Researcher: The target is a DUF2188 domain-containing protein from Spirochaetia.

Target sequence: MSYTIWRVGQDGESFQLSNMGSTANKERAMEKVRNLNERLHQSEPNTTDRFVVRDASGKEMKPGA

Starting nanobody, numbered sequentially along the chain: QVQLVETGGGLVQPGGSLRLSCTASGFSIEFSNMNWVRQAPGKGLEWLSLIQALSTSTSYADSVKGRFTISRDNAKNTLYLQMNSLQPDDTAVYFCARSWSQTPTPPEFPRMHWGQGTQVTVSS

In silico complex, binder last:
């Protein structure tokens, strides 16, 4: 499985963080996203945007799944 | 409450240089794909440059490659465009903009967040 990291906003808009590439390691990708979301909240405390991990089919991964 | 304010435009002689600034509020430029776009008199919007979110990766239109440099200062939440070797056909209103795509094309432009623009005039 190939996992990629994305920023997702309102109205379904999103973009991939292409500089972070893809990985087969879901758990490492999820940890990176957690750290990015902590940084995002510090920088943009009122945002509803979030970073997420998607698999190759575009499905959003959930923590602990 | 997303706002982008460009400054640094003005009148410059051919061959001259200018540095444009774009200060953002309501969001972090560090976490955003940020662009410079210009509109010459009587012409459409021309995309010039992008710096990727969370990266030093940059891209440029062929018309400005080698002369213009995009950069940002995350601590000041400010985007820059260094413009060298300016010529009269660089005369335009210059906008900074936040895009969702890392390769925005004209159909995406109405959905981007735009500043008000700053006028650059290159004339003898």

Modeller: Every structure and binding outcome here comes from computation rather than measurement.

Researcher: The first edit is W100H. The binder's Trp100, in CDR3, lies against the target's Arg7, Gly9, Glu13, Ser14 and Phe15, and hydrogen-bonds to Glu13. How does histidine fare?

Modeller: It ranks lower, so the starting design remains the incumbent. The mutant cannot be placed reliably on the target, but histidine's smaller, more polar ring probably covers this broad patch less well.

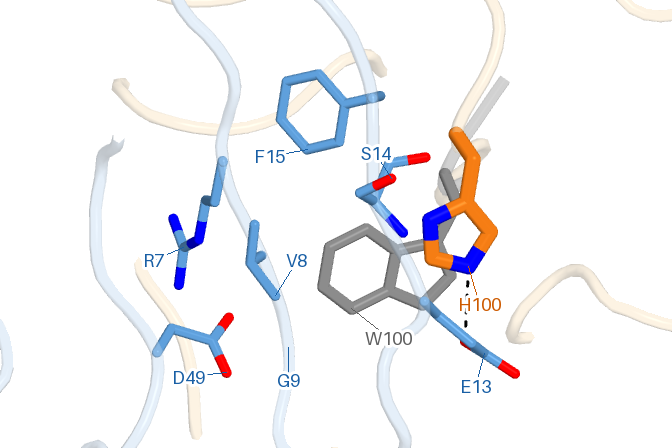
W100H beside target Arg7, Glu13 and Phe15, with the old side chain gray, the new one orange and target residues blue. Dashes in these pictures mark polar contacts in a single prediction; only those that persist from model to model count as bonds in the text.

Researcher: In CDR1, the binder's Ser28 rests against target Glu44, with a backbone hydrogen bond between them. What does S28Y do?

Modeller: It is expected to hurt and is dropped. There is no trustworthy pose to inspect, though a bulky ring may be hard to fit so close to the target.

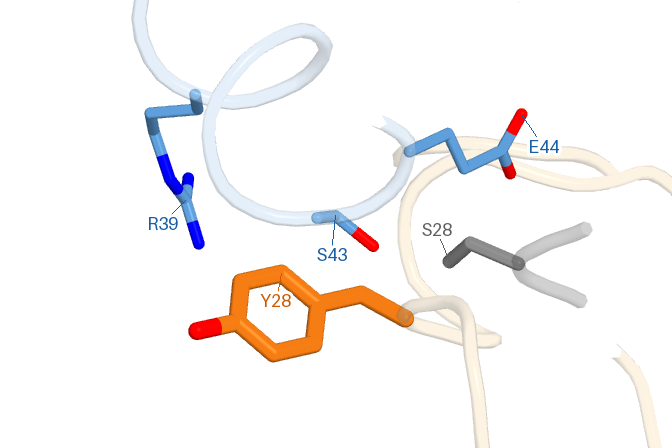
S28Y with target Arg39, Ser43 and Glu44.

Researcher: And S28R, replacing the same serine next to target Glu44?

Modeller: That also ranks lower and is discarded, with its binding geometry uncertain. Arginine could pair with glutamate in principle, but small size may matter more here than opposite charge.

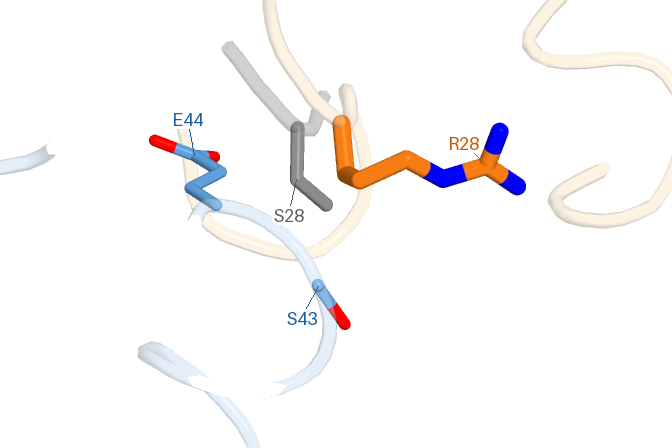
S28R near target Ser43 and Glu44.

Researcher: The binder's Ala53, in CDR2, touches target Phe15. What about A53M?

Modeller: It ranks about level, so alanine stays. Methionine reaches target Arg7 as well as Phe15. Elsewhere, binder Leu54 trades target Leu17 for Met20, binder Gln102 meets target Phe15, and binder Arg98 loses its salt bridge to target Asp49. The flexible chain seems to be accommodated without net gain.

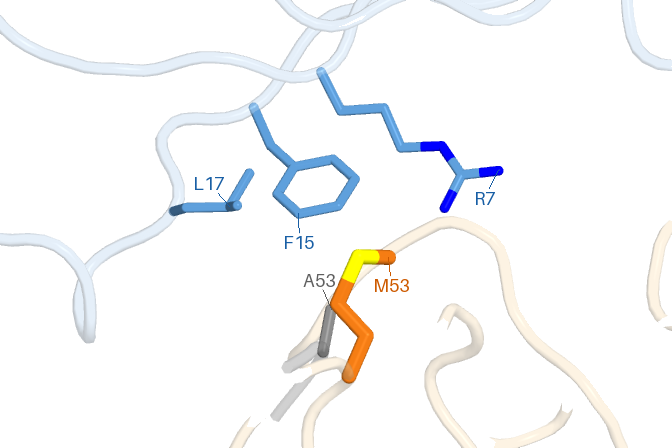
A53M with target Arg7, Phe15 and Leu17.

Researcher: S32T changes a CDR1 serine that only grazes target Arg7. What happens?

Modeller: The ranking hardly moves, and the incumbent stands. Threonine brushes target Arg7 and Phe15, while binder Arg98 again loses its bridge to target Asp49. The added methyl probably buries too little surface to matter.

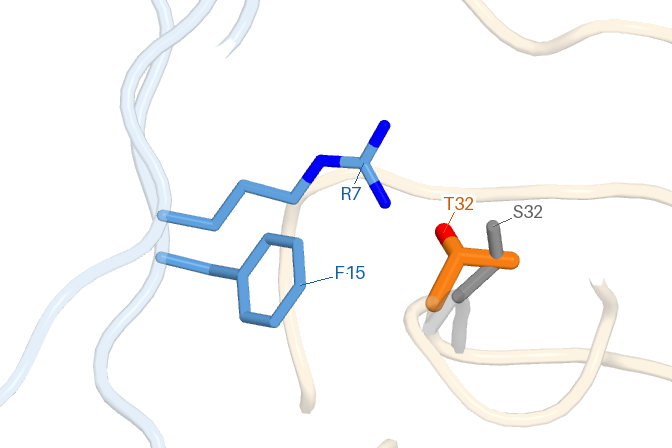
S32T beside target Arg7 and Phe15.

Researcher: Asn33, also in CDR1, sits against target Phe15. How does N33F compare?

Modeller: This mutant ranks lower and is set aside. Two aromatic rings might have stacked, but no dependable pose emerges. The new ring may be too large or rigid for the space.

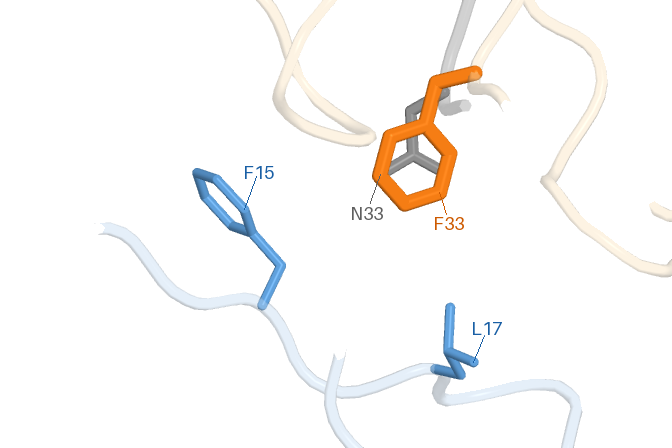
N33F with target Phe15 and Leu17.

Researcher: F31L and Q52E come together. In CDR1, Phe31 nestles against target Arg39, Leu40 and Phe51, with a backbone hydrogen bond to Arg7. In CDR2, Gln52 hydrogen-bonds to target Ser18. What is the result?

Modeller: The pair is expected to help, and this mutant becomes the incumbent. Both new residues keep those contacts. Binder Arg98 switches its salt bridge from target Asp49 to Glu44, and binder Trp100 gains target Val8. Binder Ser28 stops packing against target Glu44, and binder Gln102 loses its hydrogen bond to target Ser18. The loops may settle differently, but this comparison cannot credit either edit alone.

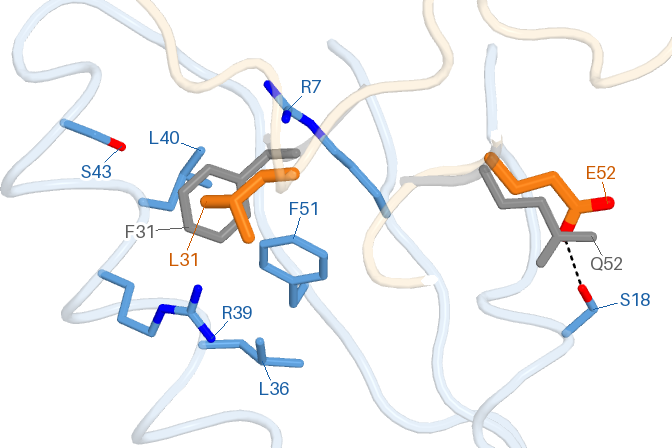
F31L and Q52E with target Arg7, Ser18, Arg39, Leu40 and Phe51.

Researcher: Thr103, in CDR3, has no consistent contact with the target. What does T103R bring?

Modeller: It ranks higher and is carried forward. Arginine finds no lasting partner either, so the contacts do not explain the gain.

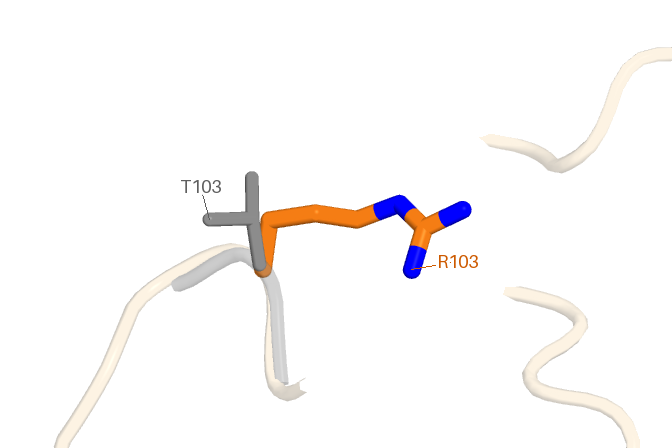
T103R, with no target residue near enough to draw.

Researcher: Pro110, in the same loop, likewise lacks a regular target contact. How about P110G?

Modeller: Little difference is expected, so proline remains. Glycine does not engage the target either, and any added backbone freedom appears unimportant.

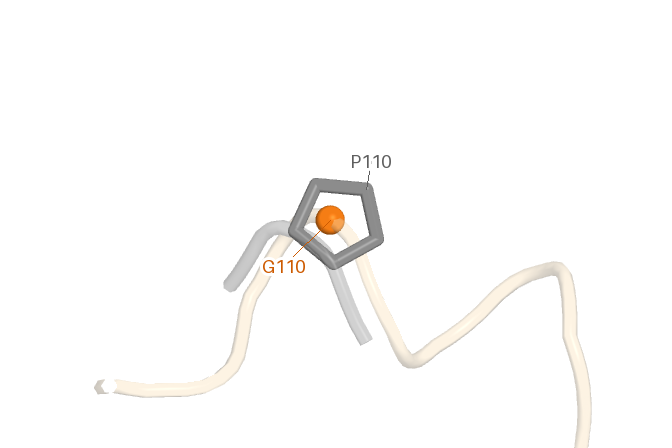
P110G, with no target residue within drawing range.

Researcher: E52S and L54W both alter CDR2. Binder Glu52 hydrogen-bonds to target Ser18, while binder Leu54 lies against target Leu17, Met20 and Leu36, with a backbone hydrogen bond to Asn19. Where does this mutant rank?

Modeller: Far lower, and neither edit is kept. Serine loses the bond to target Ser18. Tryptophan retains leucine's contacts and extends to target Arg39. The missing bond, crowding by the large ring, or both could be responsible.

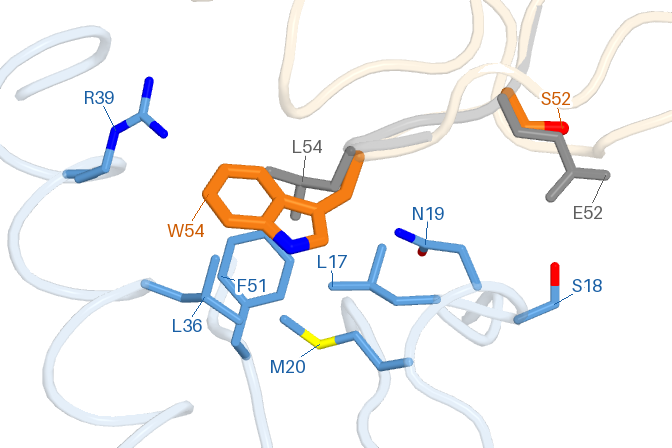
E52S and L54W with target Leu17, Ser18, Asn19, Met20, Leu36 and Arg39.

Researcher: L31F restores the binder's original phenylalanine. Leu31 touches target Arg39, Leu40 and Phe51 and has the backbone bond to Arg7. What follows?

Modeller: Reverting is expected to hurt, so leucine stays. Phenylalanine keeps the same partners, and packing is even added between binder Ser28 and target Glu44, and between binder Leu54 and target Phe51. This isolates a preference for leucine in the incumbent, perhaps because it fits better against the target helix. More contacts need not mean a better fit.

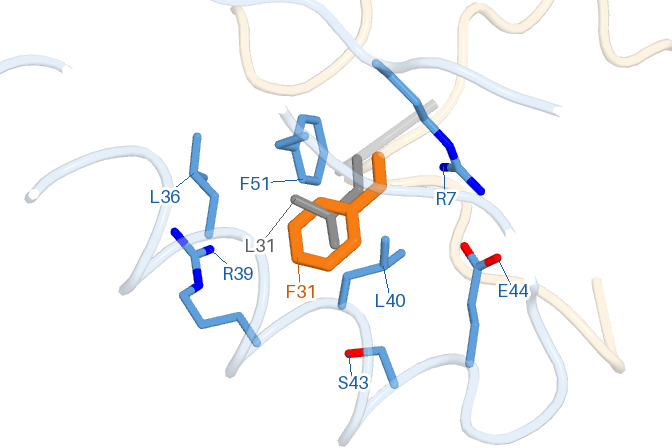
L31F among target Arg7, Arg39, Leu40 and Phe51.

Researcher: The binder's Ser28 now only skims target Ser43 and Glu44. How does S28Y do in this setting?

Modeller: Once again it ranks lower and is dropped. Tyrosine leans on target Arg39 and Ser43, with a backbone hydrogen bond to Ser43, and binder Ala53 gains a backbone bond to target Asn19. However, binder Leu31, Glu52 and Ala53 lose their respective contacts with target Phe51, Ser18 and Phe15. Making room for the ring seems to shift the binder away from useful interactions.

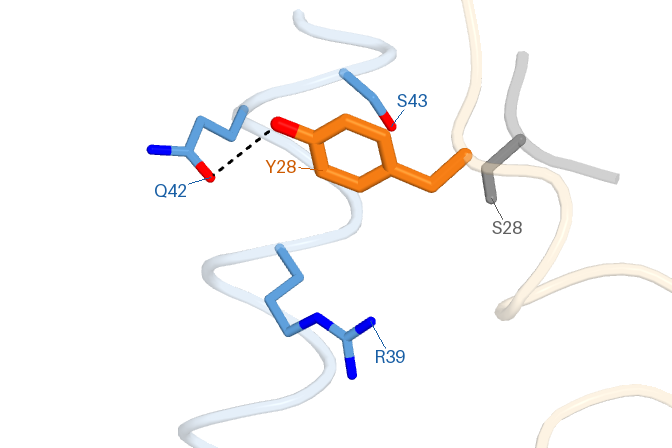
S28Y with target Arg39, Gln42 and Ser43.

Researcher: What about L54V? The binder's leucine covers target Leu17, Met20 and Leu36 and makes the backbone bond to Asn19.

Modeller: Valine ranks lower, leaving the incumbent in place. It retains those contacts except for target Met20, probably because it is too short to span the hydrophobic patch.

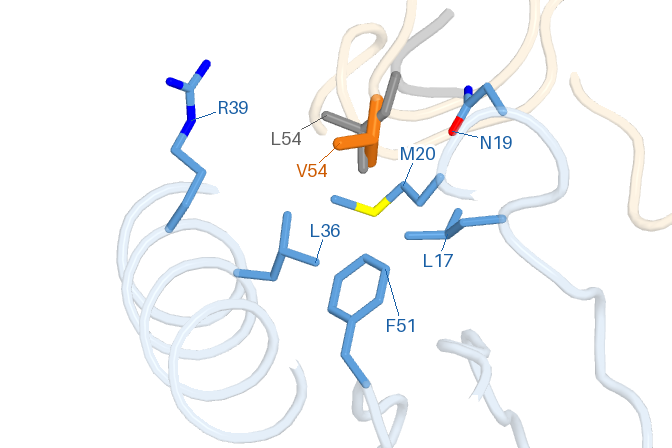
L54V with target Leu17, Asn19, Met20 and Leu36.

Researcher: L54I replaces that leucine with its isomer, facing the same target residues. What is predicted?

Modeller: This edit is also expected to hurt and is not retained. Isoleucine touches target Leu17 and Leu36 but loses both Met20 and the bond to Asn19. Like valine, it branches close to the backbone, which suggests that shape matters as well as volume.

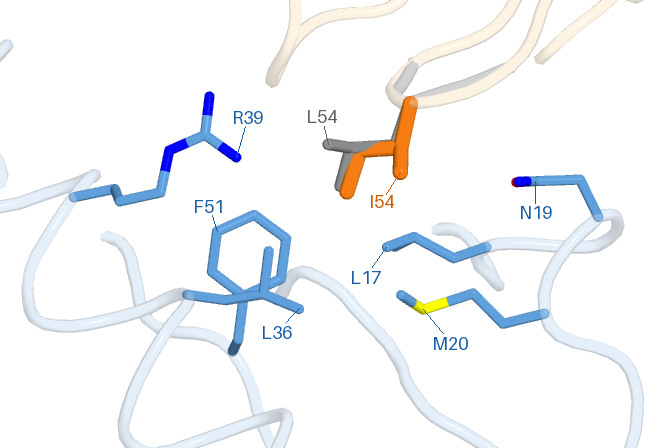
L54I beside target Leu17, Asn19, Met20 and Leu36.

Researcher: A53F returns to the binder's alanine against target Phe15. How does it fare?

Modeller: It ranks far lower, so alanine is kept. No reliable arrangement of the complex emerges. Since methionine is tolerated in the starting design, the trouble may be a rigid ring that cannot bend out of the way.

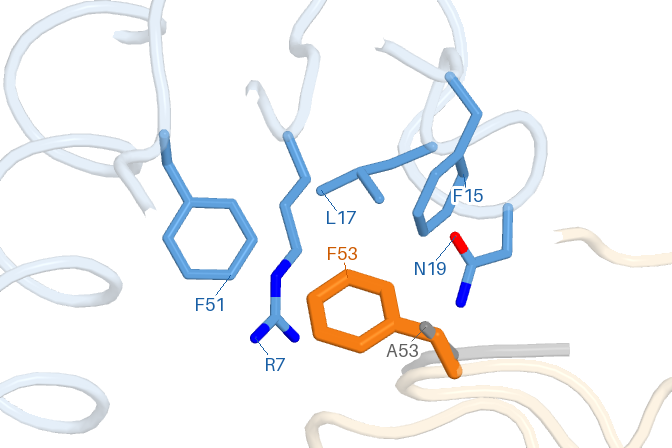
A53F with target Arg7, Phe15, Leu17, Asn19 and Phe51.

Researcher: In CDR1, Phe27 rests on target Glu44. What does F27W change?

Modeller: The mutant roughly ties with the incumbent and is not adopted. Tryptophan makes only glancing contact with target Ser43 and Glu44. Binder Ser28 regains packing against target Glu44, and binder Arg98 moves its salt bridge back to target Asp49. These shifts may cancel out.

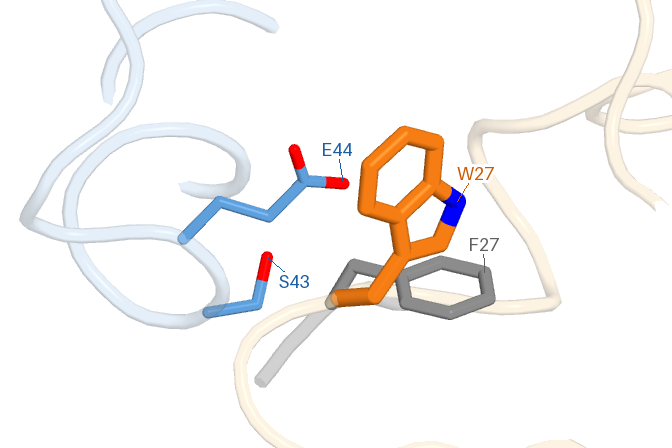
F27W near target Ser43 and Glu44.

Researcher: The binder's Asn33 still lies against target Phe15. What happens with N33L?

Modeller: It ranks far higher and becomes the incumbent. Leucine contacts the same ring, while binder Arg98 loses its salt bridge to target Glu44. Leucine resembles asparagine in shape but is nonpolar, so it probably suits the aromatic surface without the bulk of phenylalanine.

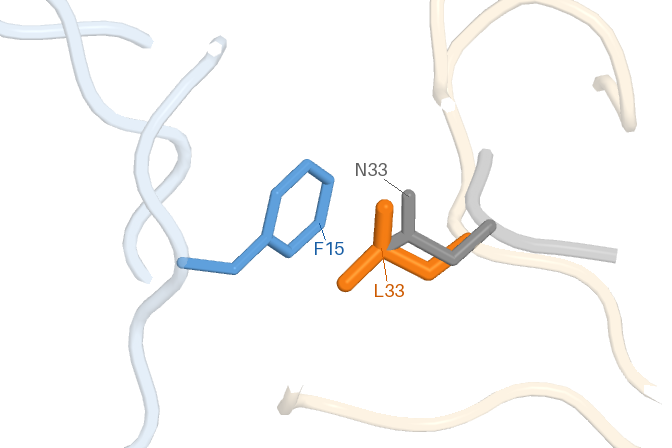
N33L beside target Phe15.

Researcher: Thr56, in CDR2, makes no sustained target contact. What about T56D?

Modeller: It is expected neither to help nor to hurt, and threonine stays. Aspartate also lacks a stable partner, so its charge presumably has little to act on.

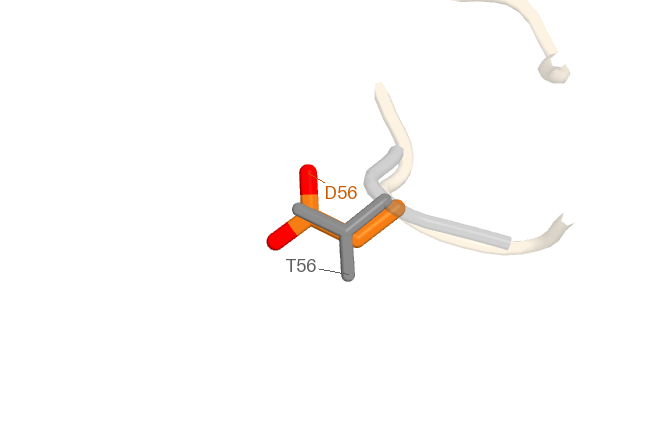
T56D, with no target residue close enough to show.

Researcher: Which design is best overall?

Modeller: The one carrying F31L, N33L, Q52E and T103R. It ranks far higher than the start, and its interface is predicted with confidence.

Final sequence: QVQLVETGGGLVQPGGSLRLSCTASGFSIELSLMNWVRQAPGKGLEWLSLIEALSTSTSYADSVKGRFTISRDNAKNTLYLQMNSLQPDDTAVYFCARSWSQRPTPPEFPRMHWGQGTQVTVSS

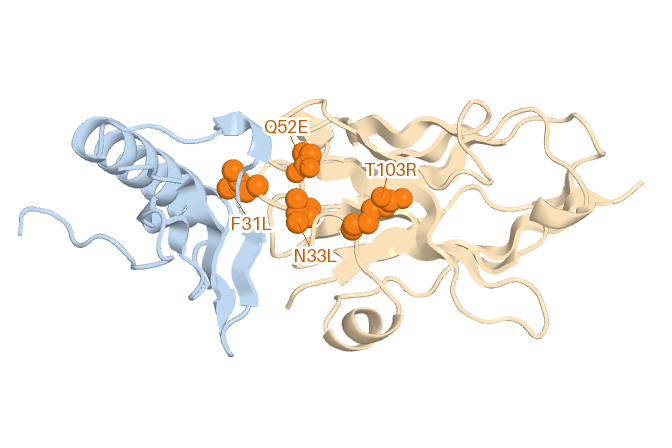
The whole final complex, with the target pale blue, the binder pale orange and side chains that differ from the start as orange spheres.

Researcher: What does this target want from a binder?

Modeller: The predictions favor well-fitted leucines: binder Leu33 against target Phe15, binder Leu31 against target Arg39, Leu40 and Phe51, and binder Leu54 against target Leu17 and Leu36. They also favor the broad ring of binder Trp100 across the target strands bearing Arg7 and Phe15.

Polar contacts surround this core in the final model. Binder Glu30 and Arg111 form salt bridges with target Arg39 and Glu13, respectively, while binder Glu52 and Gln102 hydrogen-bond to target Ser18 and the Gln16 backbone. None of these binder residues is tested alone. Binder Arg103 is favored too, without a contact to explain why.

On the binder, the predictions favor keeping Ser28 and Ala53 small, although methionine is tolerated at 53. They argue against tyrosine or arginine at 28, phenylalanine at 31, 33 or 53, valine or isoleucine at 54, histidine at 100, and the combination of Ser52 with Trp54.